Target, an aldehyde-activating protein: MIRCSHCQREFDRKGEDKSVAFISGSIMGDEYIESYFFCDNCGVYTVEIYHDRFMGEDEISVRGPLPKSEGDAKVNLIQQCPEPWDKKCRCEAHRSYFGGWLD

Starting antibody Fv: VH: QVQLVQSGAEVKKPGSSVKVSCKASGGGFLGGAVHWVRQAPGQGLEWIGRIYPVYGETNYNQKFKGRATITADKSTSTAYMELSSLRSEDTAVYYCARRWTILLEIKEYWGQGTLVTVSS VL: QIQLTQSPSSLSASVGDRVTITCSASSSVLFVYWYQQKPGKAPKAWIYYINNLASGVPSRFSGSGSGTDYTLTISSLQPEDFATYYCQQEDDDPSTFGGGTKVEIK

Structure prediction before any mutation:
């Protein structure tokens, strides 16, 4: 269950409130999946971060709120990736999104 | 690691134009906006505008609309700000800045600043 | 556009003092940021999203506020904290900065 980081409304992951984009990356041997949720009420983004830890339990955390303009730019960048689900993708979008952190 | 390196100081006459460059290194140029901010001597910070290099969208402070032009070159990871019809009150240090959000960390990088002096 | 009014414009304080800087917006904002700037240097991001310290910022700094009224607080002023502090909003274009607060040694 993910909530808007500003107004705390729940996102309906299966309907119109599902993430607008996500991207997976491998960083220091761990997988991170960042999923972007837009709240129509607040006009802000909330980001869910799934962290698949190599030697520990998986963690879910939330970042936000992000301004609409910042989140839109991130979503646009992710949409340029042909394989956003592939943590091993090394396309320009992946490298730009994760920067020098990407394995 | 992201770094922003700006072009060198310039001395300009009133009525002319200046174009300041801001080269990003360390990857991630497409990952957010490049903002331009200036600071006149002894004064505070003033936002000029921004560009999103990923799709070229620009937004300007109305004060500079018609005089400021912000562009980006993806192939060189360089943003530019051009200010035309210069006046003495445009004398300032011009900064580029970039916010990059990854994971739970927010990183913000500033160029070193470019002094533009406008004198008759 | 949203105007930010910082108060005070300057202050004089001693090492160890508690310092509070205020930032008042002309309309309600959410995305409030704080910067520290030392003479001759570019500004440094200091506090994001009202109350989140940037990497490397000492825990004696804190941010708070909501709506139109925001504060930056230094619980026990240190010599390296003498600088000018600016607030910024990014809720609406154009992004705007407060006028700055210069913190000087007494």
């Amino acid at each position: 269950m993910i909530r808007c980081s500003h107004c705390q409304r729940e996102f309906d992951r299966k309907g119109e409130d599902k993430s607008v984009a996500f991207i997976s990356g491998s960083i220091m041997g761990d997988e991170y999946i960042e999923s972007y949720f837009f709240c129509d009420n607040c006009g802000v983004y909330t980001v869910e971060i799934y962290h698949d830890r190599f030697m520990g339990e998986d963690e879910i955390s939330v970042r936000g709120p992000l301004p609409k303009s910042e989140g839109d730019a991130k979503v646009n960048l992710i949409q340029q990736c042909p394989e956003p689900w592939d943590k091993k993708c090394r396309c320009e979008a992946h490298r730009s999104y994760f920067g020098g952190w990407l394995d | 690691q992201v770094q922003l390196v700006q072009s060198g100081a310039e001395v300009k006459k009133p009525g002319s134009s200046v174009k300041v460059s801001c080269k990003a290194s360390g990857g991630g140029f497409l990952g957010g906006a490049v903002h331009w901010v200036r600071q006149a001597p002894g004064q505070g910070l003033e936002w000029i505008g921004r560009i999103y290099p990923v799709y070229g969208e620009t937004n300007y402070n109305q004060k500079f609309k018609g005089r400021a032009t912000i562009t980006a070159d993806k192939s060189t990871s360089t943003a530019y700000m051009e200010l035309s019809s210069l006046r003495s009150e445009d004398t300032a240090v011009y900064y580029c800045a970039r916010r990059w959000t990854i994971l739970l960390e927010i990183k913000e990088y500033w160029g070193q600043g470019t002094l533009v002096t406008v004198s008759s | 556009q949203i105007q930010l009014t910082q108060s005070p414009s300057s202050l004089s304080a001693s090492v160890g003092d508690r310092v509070t800087i205020t930032c008042s917006a002309s309309s309600s904002v959410l995305f409030v940021y704080w910067y520290q700037q030392k003479p001759g240097k570019a500004p440094k991001a200091w506090i994001y999203y009202i109350n989140n310290l940037a990497s490397g910022v000492p825990s004696r700094f804190s941010g708070s506020g909501s709506g139109t009224d925001y504060t930056l607080t230094i619980s026990s002023l240190q010599p390296e904290d003498f600088a000018t502090y600016y607030c910024q909003q990014e809720d609406d274009d154009p992004s705007t900065f407060g006028g700055g607060t210069k913190v000087e040694i007494k």

The site combined a helical face, including Ser69, Glu70, Lys74, Leu77, Tyr97 and Phe98, with strand residues such as Tyr32, Glu34 and Arg63, and loops bearing Pro65 to Pro67 and Trp101. Binder residues are marked VH or VL, and unmarked residues belong to the target. Numbering runs sequentially along each chain. All structures and outcomes here were computed, not measured.

The first step changed VH leucine 30 to phenylalanine and VL leucine 30 to isoleucine, a pair I'd call neutral for predicted binding. VH Phe30 left Leu77 for Ser96 and Gly99. VL Ile30 kept His6 but released Pro65, which VL Tyr49 picked up. Contacts were mostly traded, and the start remained the baseline.

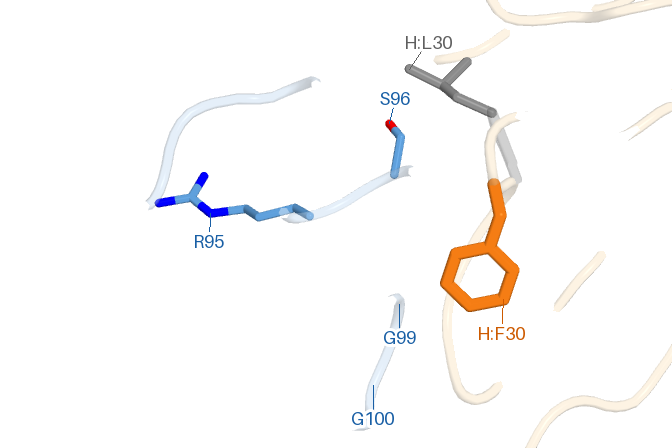
VH leucine 30 to phenylalanine near Ser96 and Gly99, with the old binder overlaid on the new pose (old side chain gray, new orange, target residues blue). Here and below, any dashes link polar atoms that lie close in one sampled model; some don't hold up in repeat predictions, and the text doesn't count them.

Swapping VH glycine 28 to threonine left the modelled complex about as stable as before. Threonine rested against Ser96, which glycine had only grazed, but this apparently added little and was not kept.

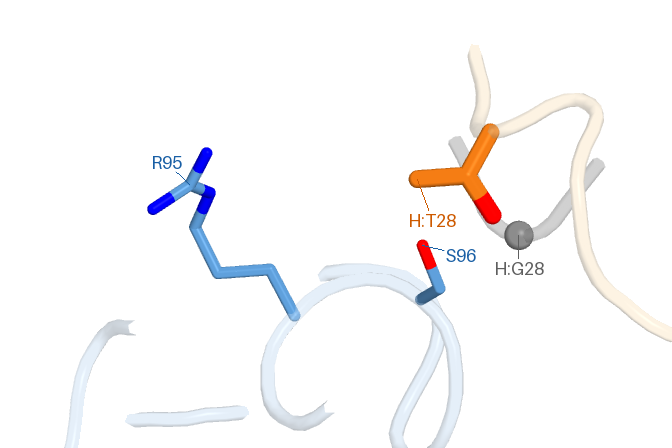
VH glycine 28 to threonine, beside Arg95 and Ser96.

The binder with VH tyrosine 55 to asparagine was a stronger predicted hit and became the baseline. The ring had packed against Asn76, whereas the smaller amide hardly reached it. Lost contact does not explain a gain, though a compact polar group may suit this polar spot better.

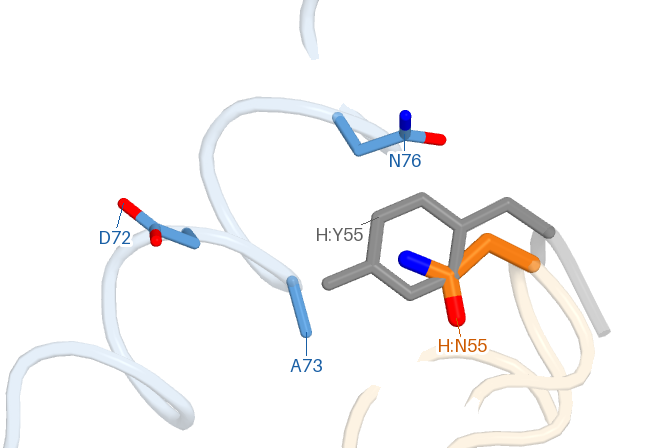
VH tyrosine 55 to asparagine, near Asp72, Ala73 and Asn76.

Against that baseline, VH leucine 30 to phenylalanine with VH tyrosine 52 to phenylalanine lost on predicted affinity. VH Phe52 still lay against Ser69 and Ala73 but had no hydroxyl to hydrogen-bond with Ser69. VH Phe30 gave up Leu77 and most of its contact with Ser96, and the VH Leu103 backbone lost its bond to Arg63. Either swap could have been responsible.

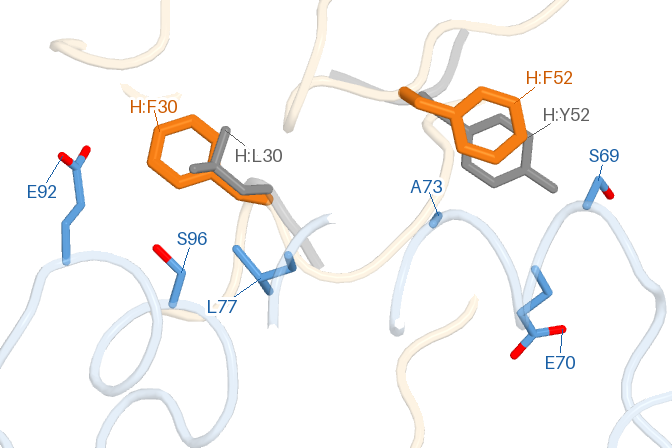
VH tyrosine 52 and VH leucine 30, each to phenylalanine, with Ser69, Ala73, Leu77 and Ser96.

I'd call VH proline 53 to leucine plus VH leucine 104 to glycine neutral for predicted binding. VH position 53 made no lasting contact either way. Glycine surrendered packing against Ile49 and Ser61, while VH Trp100 gained Lys74, Leu77 and a hydrogen bond to the Tyr97 backbone, perhaps in compensation. The baseline stood.

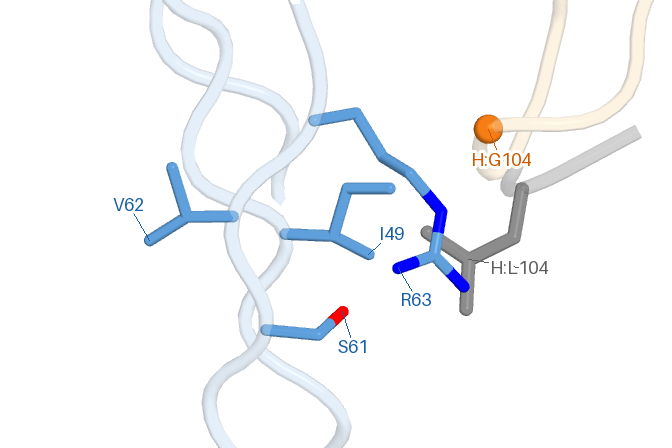
VH leucine 104 to glycine, near Ile49, Ser61 and Arg63.

Changing VH valine 54 to lysine and VH isoleucine 102 to leucine greatly destabilized the modelled complex. Valine had fitted against Ala73, Asn76 and Leu77; the long, charged lysine kept only Leu77 and reached Gln80. VH Leu102 added Tyr97 to its Phe98 and Trp101 contacts, but VH Leu30 came off Leu77 and Ser96. A poorer fit along the helices may have contributed.

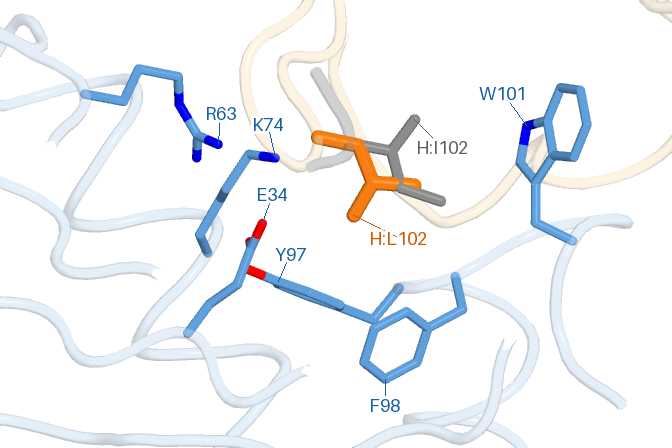
VH isoleucine 102 to leucine, among Tyr97, Phe98 and Trp101.

With VH glutamate 105 to isoleucine, the binder was predicted to be a comparable hit, and the baseline stayed. Isoleucine packed against Trp101, which glutamate had only brushed, and VH Arg99 formed a salt bridge with Glu70. Possibly offsetting this, VH Leu30 lost Leu77 and VL Leu30 lost Pro65.

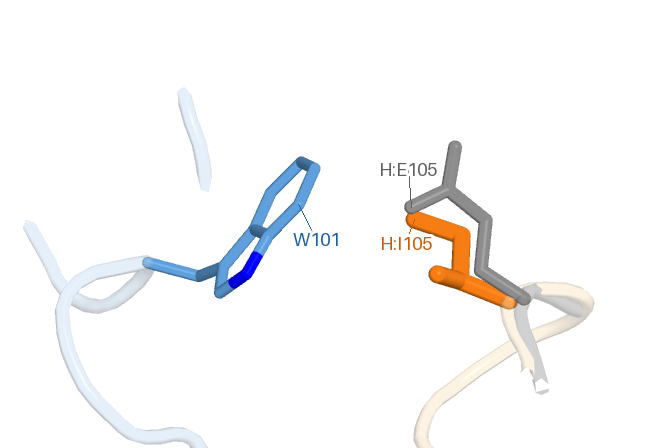
VH glutamate 105 to isoleucine, beside Trp101.

The variant with VH alanine 33 to serine and VH lysine 107 to glutamine won on predicted affinity, and both swaps joined the baseline. Neither old residue had steadily touched the target, and of the new ones only glutamine skimmed Trp101. The benefit may have been indirect: VH Trp100 settled against Lys74 and Leu77 and bonded to the Tyr97 backbone, although contacts with Ser61, Arg63 and Ser96 were lost elsewhere.

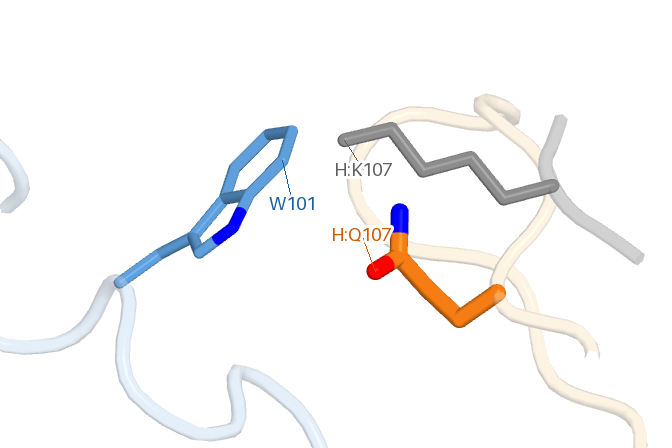
VH lysine 107 to glutamine, beside Trp101.

I'd call VH tryptophan 100 to phenylalanine with VH leucine 103 to arginine a loser for predicted binding. Phenylalanine, smaller and without the indole NH, lost the Tyr97 hydrogen bond and all packing against Ala73, Lys74, Leu77 and Tyr97. Arginine retained Ile27 and Tyr32 but shed Glu34 and Trp101, and its charge found no salt bridge.

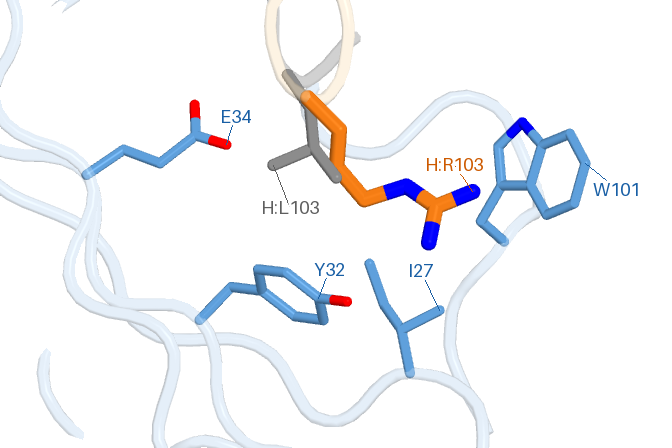
VH leucine 103 to arginine, with Ile27, Tyr32, Glu34 and Trp101.

Taken alone, VH isoleucine 102 to leucine destabilized the computed complex. Leucine again added Tyr97 to Phe98 and Trp101, yet VH Thr101 lost a hydrogen bond to Lys74, and VH Leu103 and VH Glu105 both left Trp101. Moving the side chain's branch point seemingly disturbed its loop neighbours.

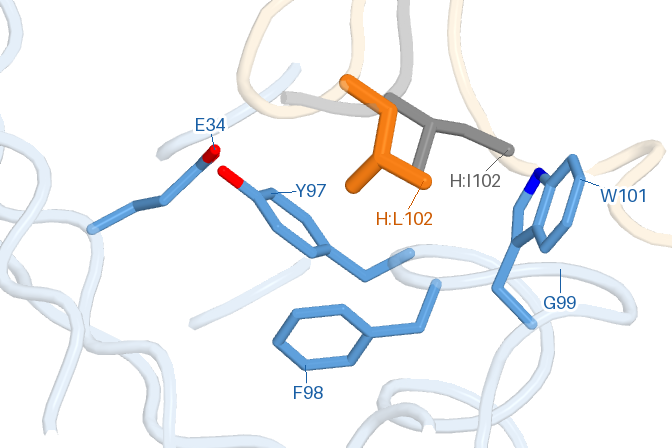
VH isoleucine 102 to leucine, near Glu34, Tyr97, Phe98 and Trp101.

The binder with VH threonine 101 to proline and VH leucine 104 to glycine was a far weaker predicted hit. Proline preserved the backbone bond to Lys74 but replaced the hydroxyl's bond with simple packing. Glycine exchanged packing against Arg63 for a backbone bond to it. Since that glycine had been tolerated earlier, the rigid proline was the likelier cause.

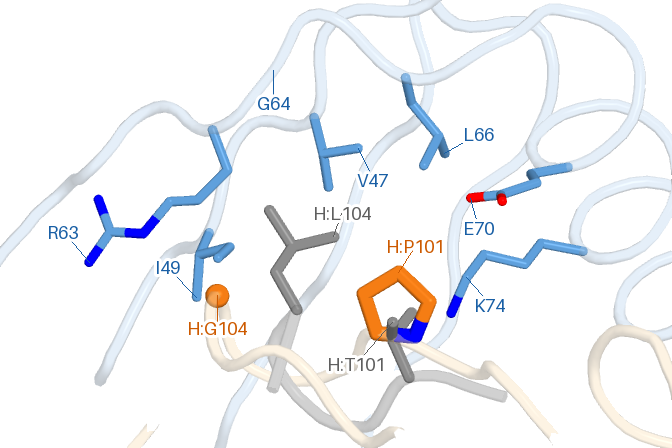
VH leucine 104 to glycine and VH threonine 101 to proline, with Arg63, Glu70 and Lys74.

Against the baseline, VH phenylalanine 29 to histidine with VL phenylalanine 31 to valine lost heavily on predicted affinity. The VL ring had spanned Val44, Pro65, Leu66 and Pro67, whereas valine reached only the prolines. VH His29 lost a faint touch on Ser96, and VH contacts with Leu77, Trp101 and Arg63 slipped. Poorer cover of the hydrophobic patch or a reshaped VH loop could account for the drop.

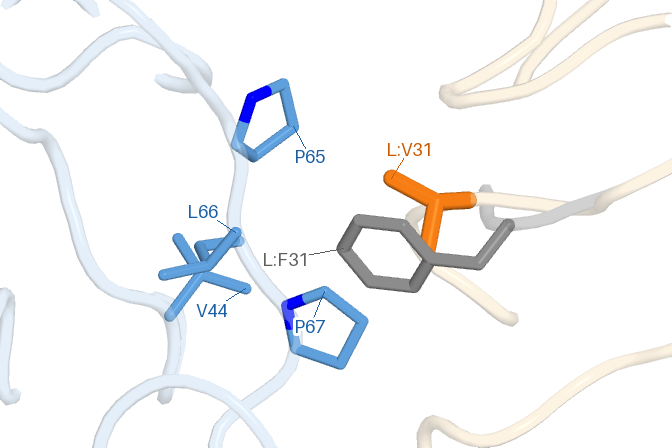
VL phenylalanine 31 to valine, with Val44, Pro65, Leu66 and Pro67.

I'd call the next step, VH threonine 101 to lysine, a heavy loser for predicted binding. Lysine gained a salt bridge with Glu70 and kept the backbone bond to Lys74, but sacrificed threonine's side-chain bond. A long cation beside Lys74 probably cost more than the bridge returned.

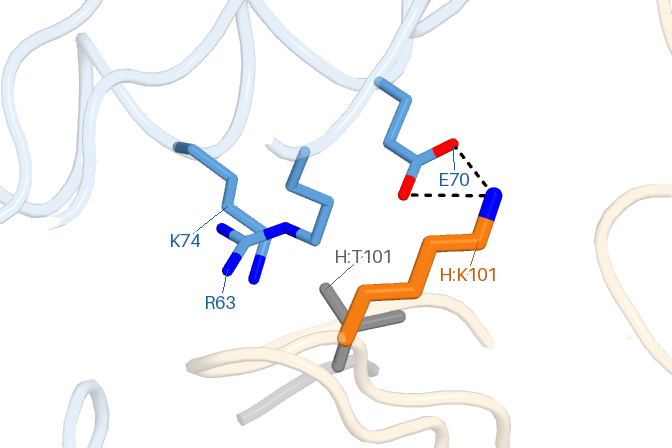
VH threonine 101 to lysine, among Arg63, Glu70 and Lys74.

Swapping VH tryptophan 100 to serine and VL leucine 30 to isoleucine destabilized the modelled complex. Serine retained none of tryptophan's contacts, VH Thr101 lost a bond to Lys74, and VH Ile102 came away from Phe98 and Trp101. VL Ile30 still touched His6, so suspicion fell mainly on the missing indole.

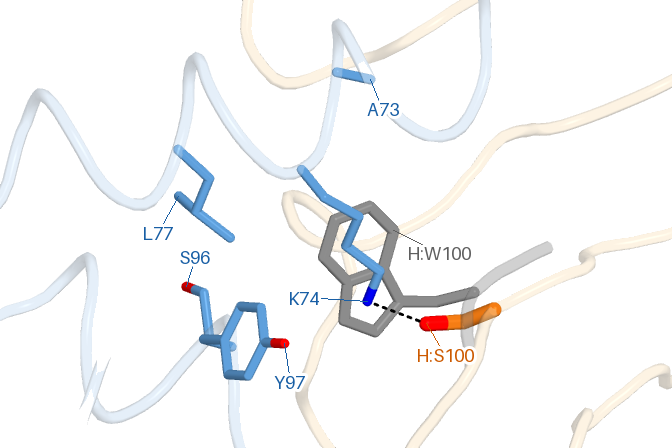
VH tryptophan 100 to serine, near Ala73, Lys74, Leu77 and Tyr97.

The binder with VH glutamate 57 to aspartate and VH leucine 104 to glycine was a stronger predicted hit and became the baseline. Aspartate just reached Ser69, where glutamate had made no steady contact, and VH Arg50 replaced VH Tyr52 as that serine's hydrogen-bond partner. Glycine gave up packing against Arg63 but perhaps let the loop relax, as VH Ile102 gained Tyr97. Neither swap was tested alone.

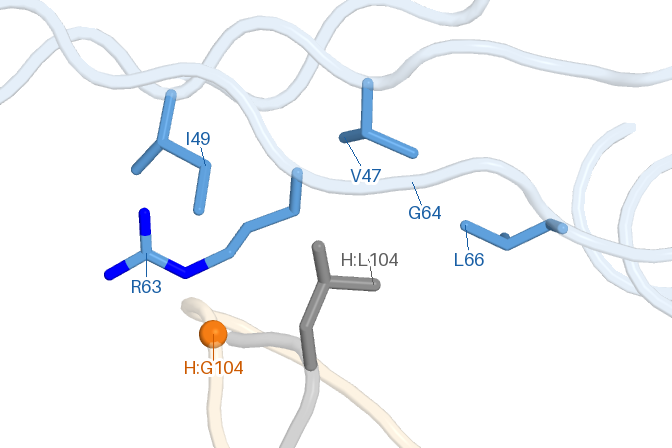
VH leucine 104 to glycine, near Val47, Ile49 and Arg63.

Against this baseline, VH glycine 28 to leucine with VH leucine 30 to proline lost on predicted affinity. VH Leu28 only grazed Ser96, as glycine had. VH Pro30 also just brushed Ser96 and abandoned leucine's packing against Leu77 and Glu92, a plausible source of the loss.

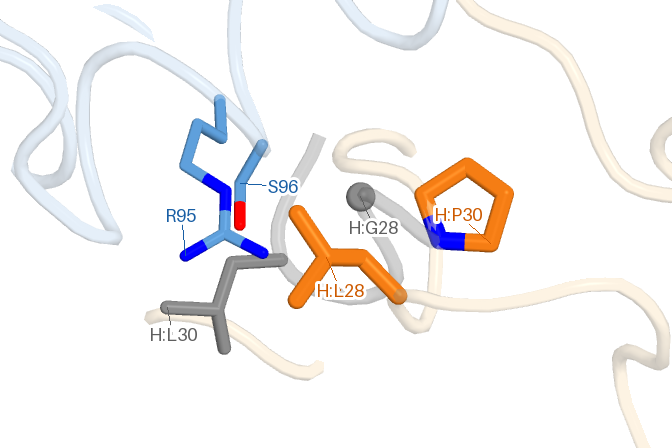
VH leucine 30 to proline and VH glycine 28 to leucine near Arg95 and Ser96, with the old binder overlaid on the new pose.

The best design carried VH Ser33, Asn55, Asp57, Gly104 and Gln107. It was predicted to be far better than the start, with a confidently modelled interface.

Its sequence: VH: QVQLVQSGAEVKKPGSSVKVSCKASGGGFLGGSVHWVRQAPGQGLEWIGRIYPVNGDTNYNQKFKGRATITADKSTSTAYMELSSLRSEDTAVYYCARRWTILGEIQEYWGQGTLVTVSS VL: QIQLTQSPSSLSASVGDRVTITCSASSSVLFVYWYQQKPGKAPKAWIYYINNLASGVPSRFSGSGSGTDYTLTISSLQPEDFATYYCQQEDDDPSTFGGGTKVEIK

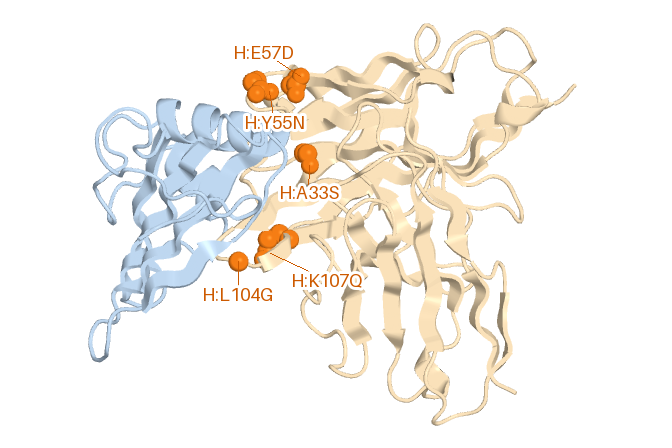
The final complex, with the target pale blue, the binder pale orange and the changed side chains as orange spheres.

The predictions favored an interface centred on the third VH loop: a large indole at VH 100 against Lys74, Leu77 and Tyr97, a small threonine at VH 101 bonding to Lys74, isoleucine at VH 102 among the target's aromatics, and leucine at VH 103 against Tyr32 and Glu34. Around it, they favored aliphatic VH Leu30 and VH Val54 on Leu77, a hydrogen-bond partner for Ser69, and aromatic VL Phe31 across Val44 and Pro65 to Pro67. Several of these preferences rested on paired swaps.

Predicted gains came with compact polar residues at the rim and, in one pairing, glycine at VH 104. The models argued against shrinking VH Trp100 or VL Phe31, placing leucine at VH 102 or proline at VH 30 or 101, and putting long cations at VH 54, 101 or 103, even where one formed a salt bridge.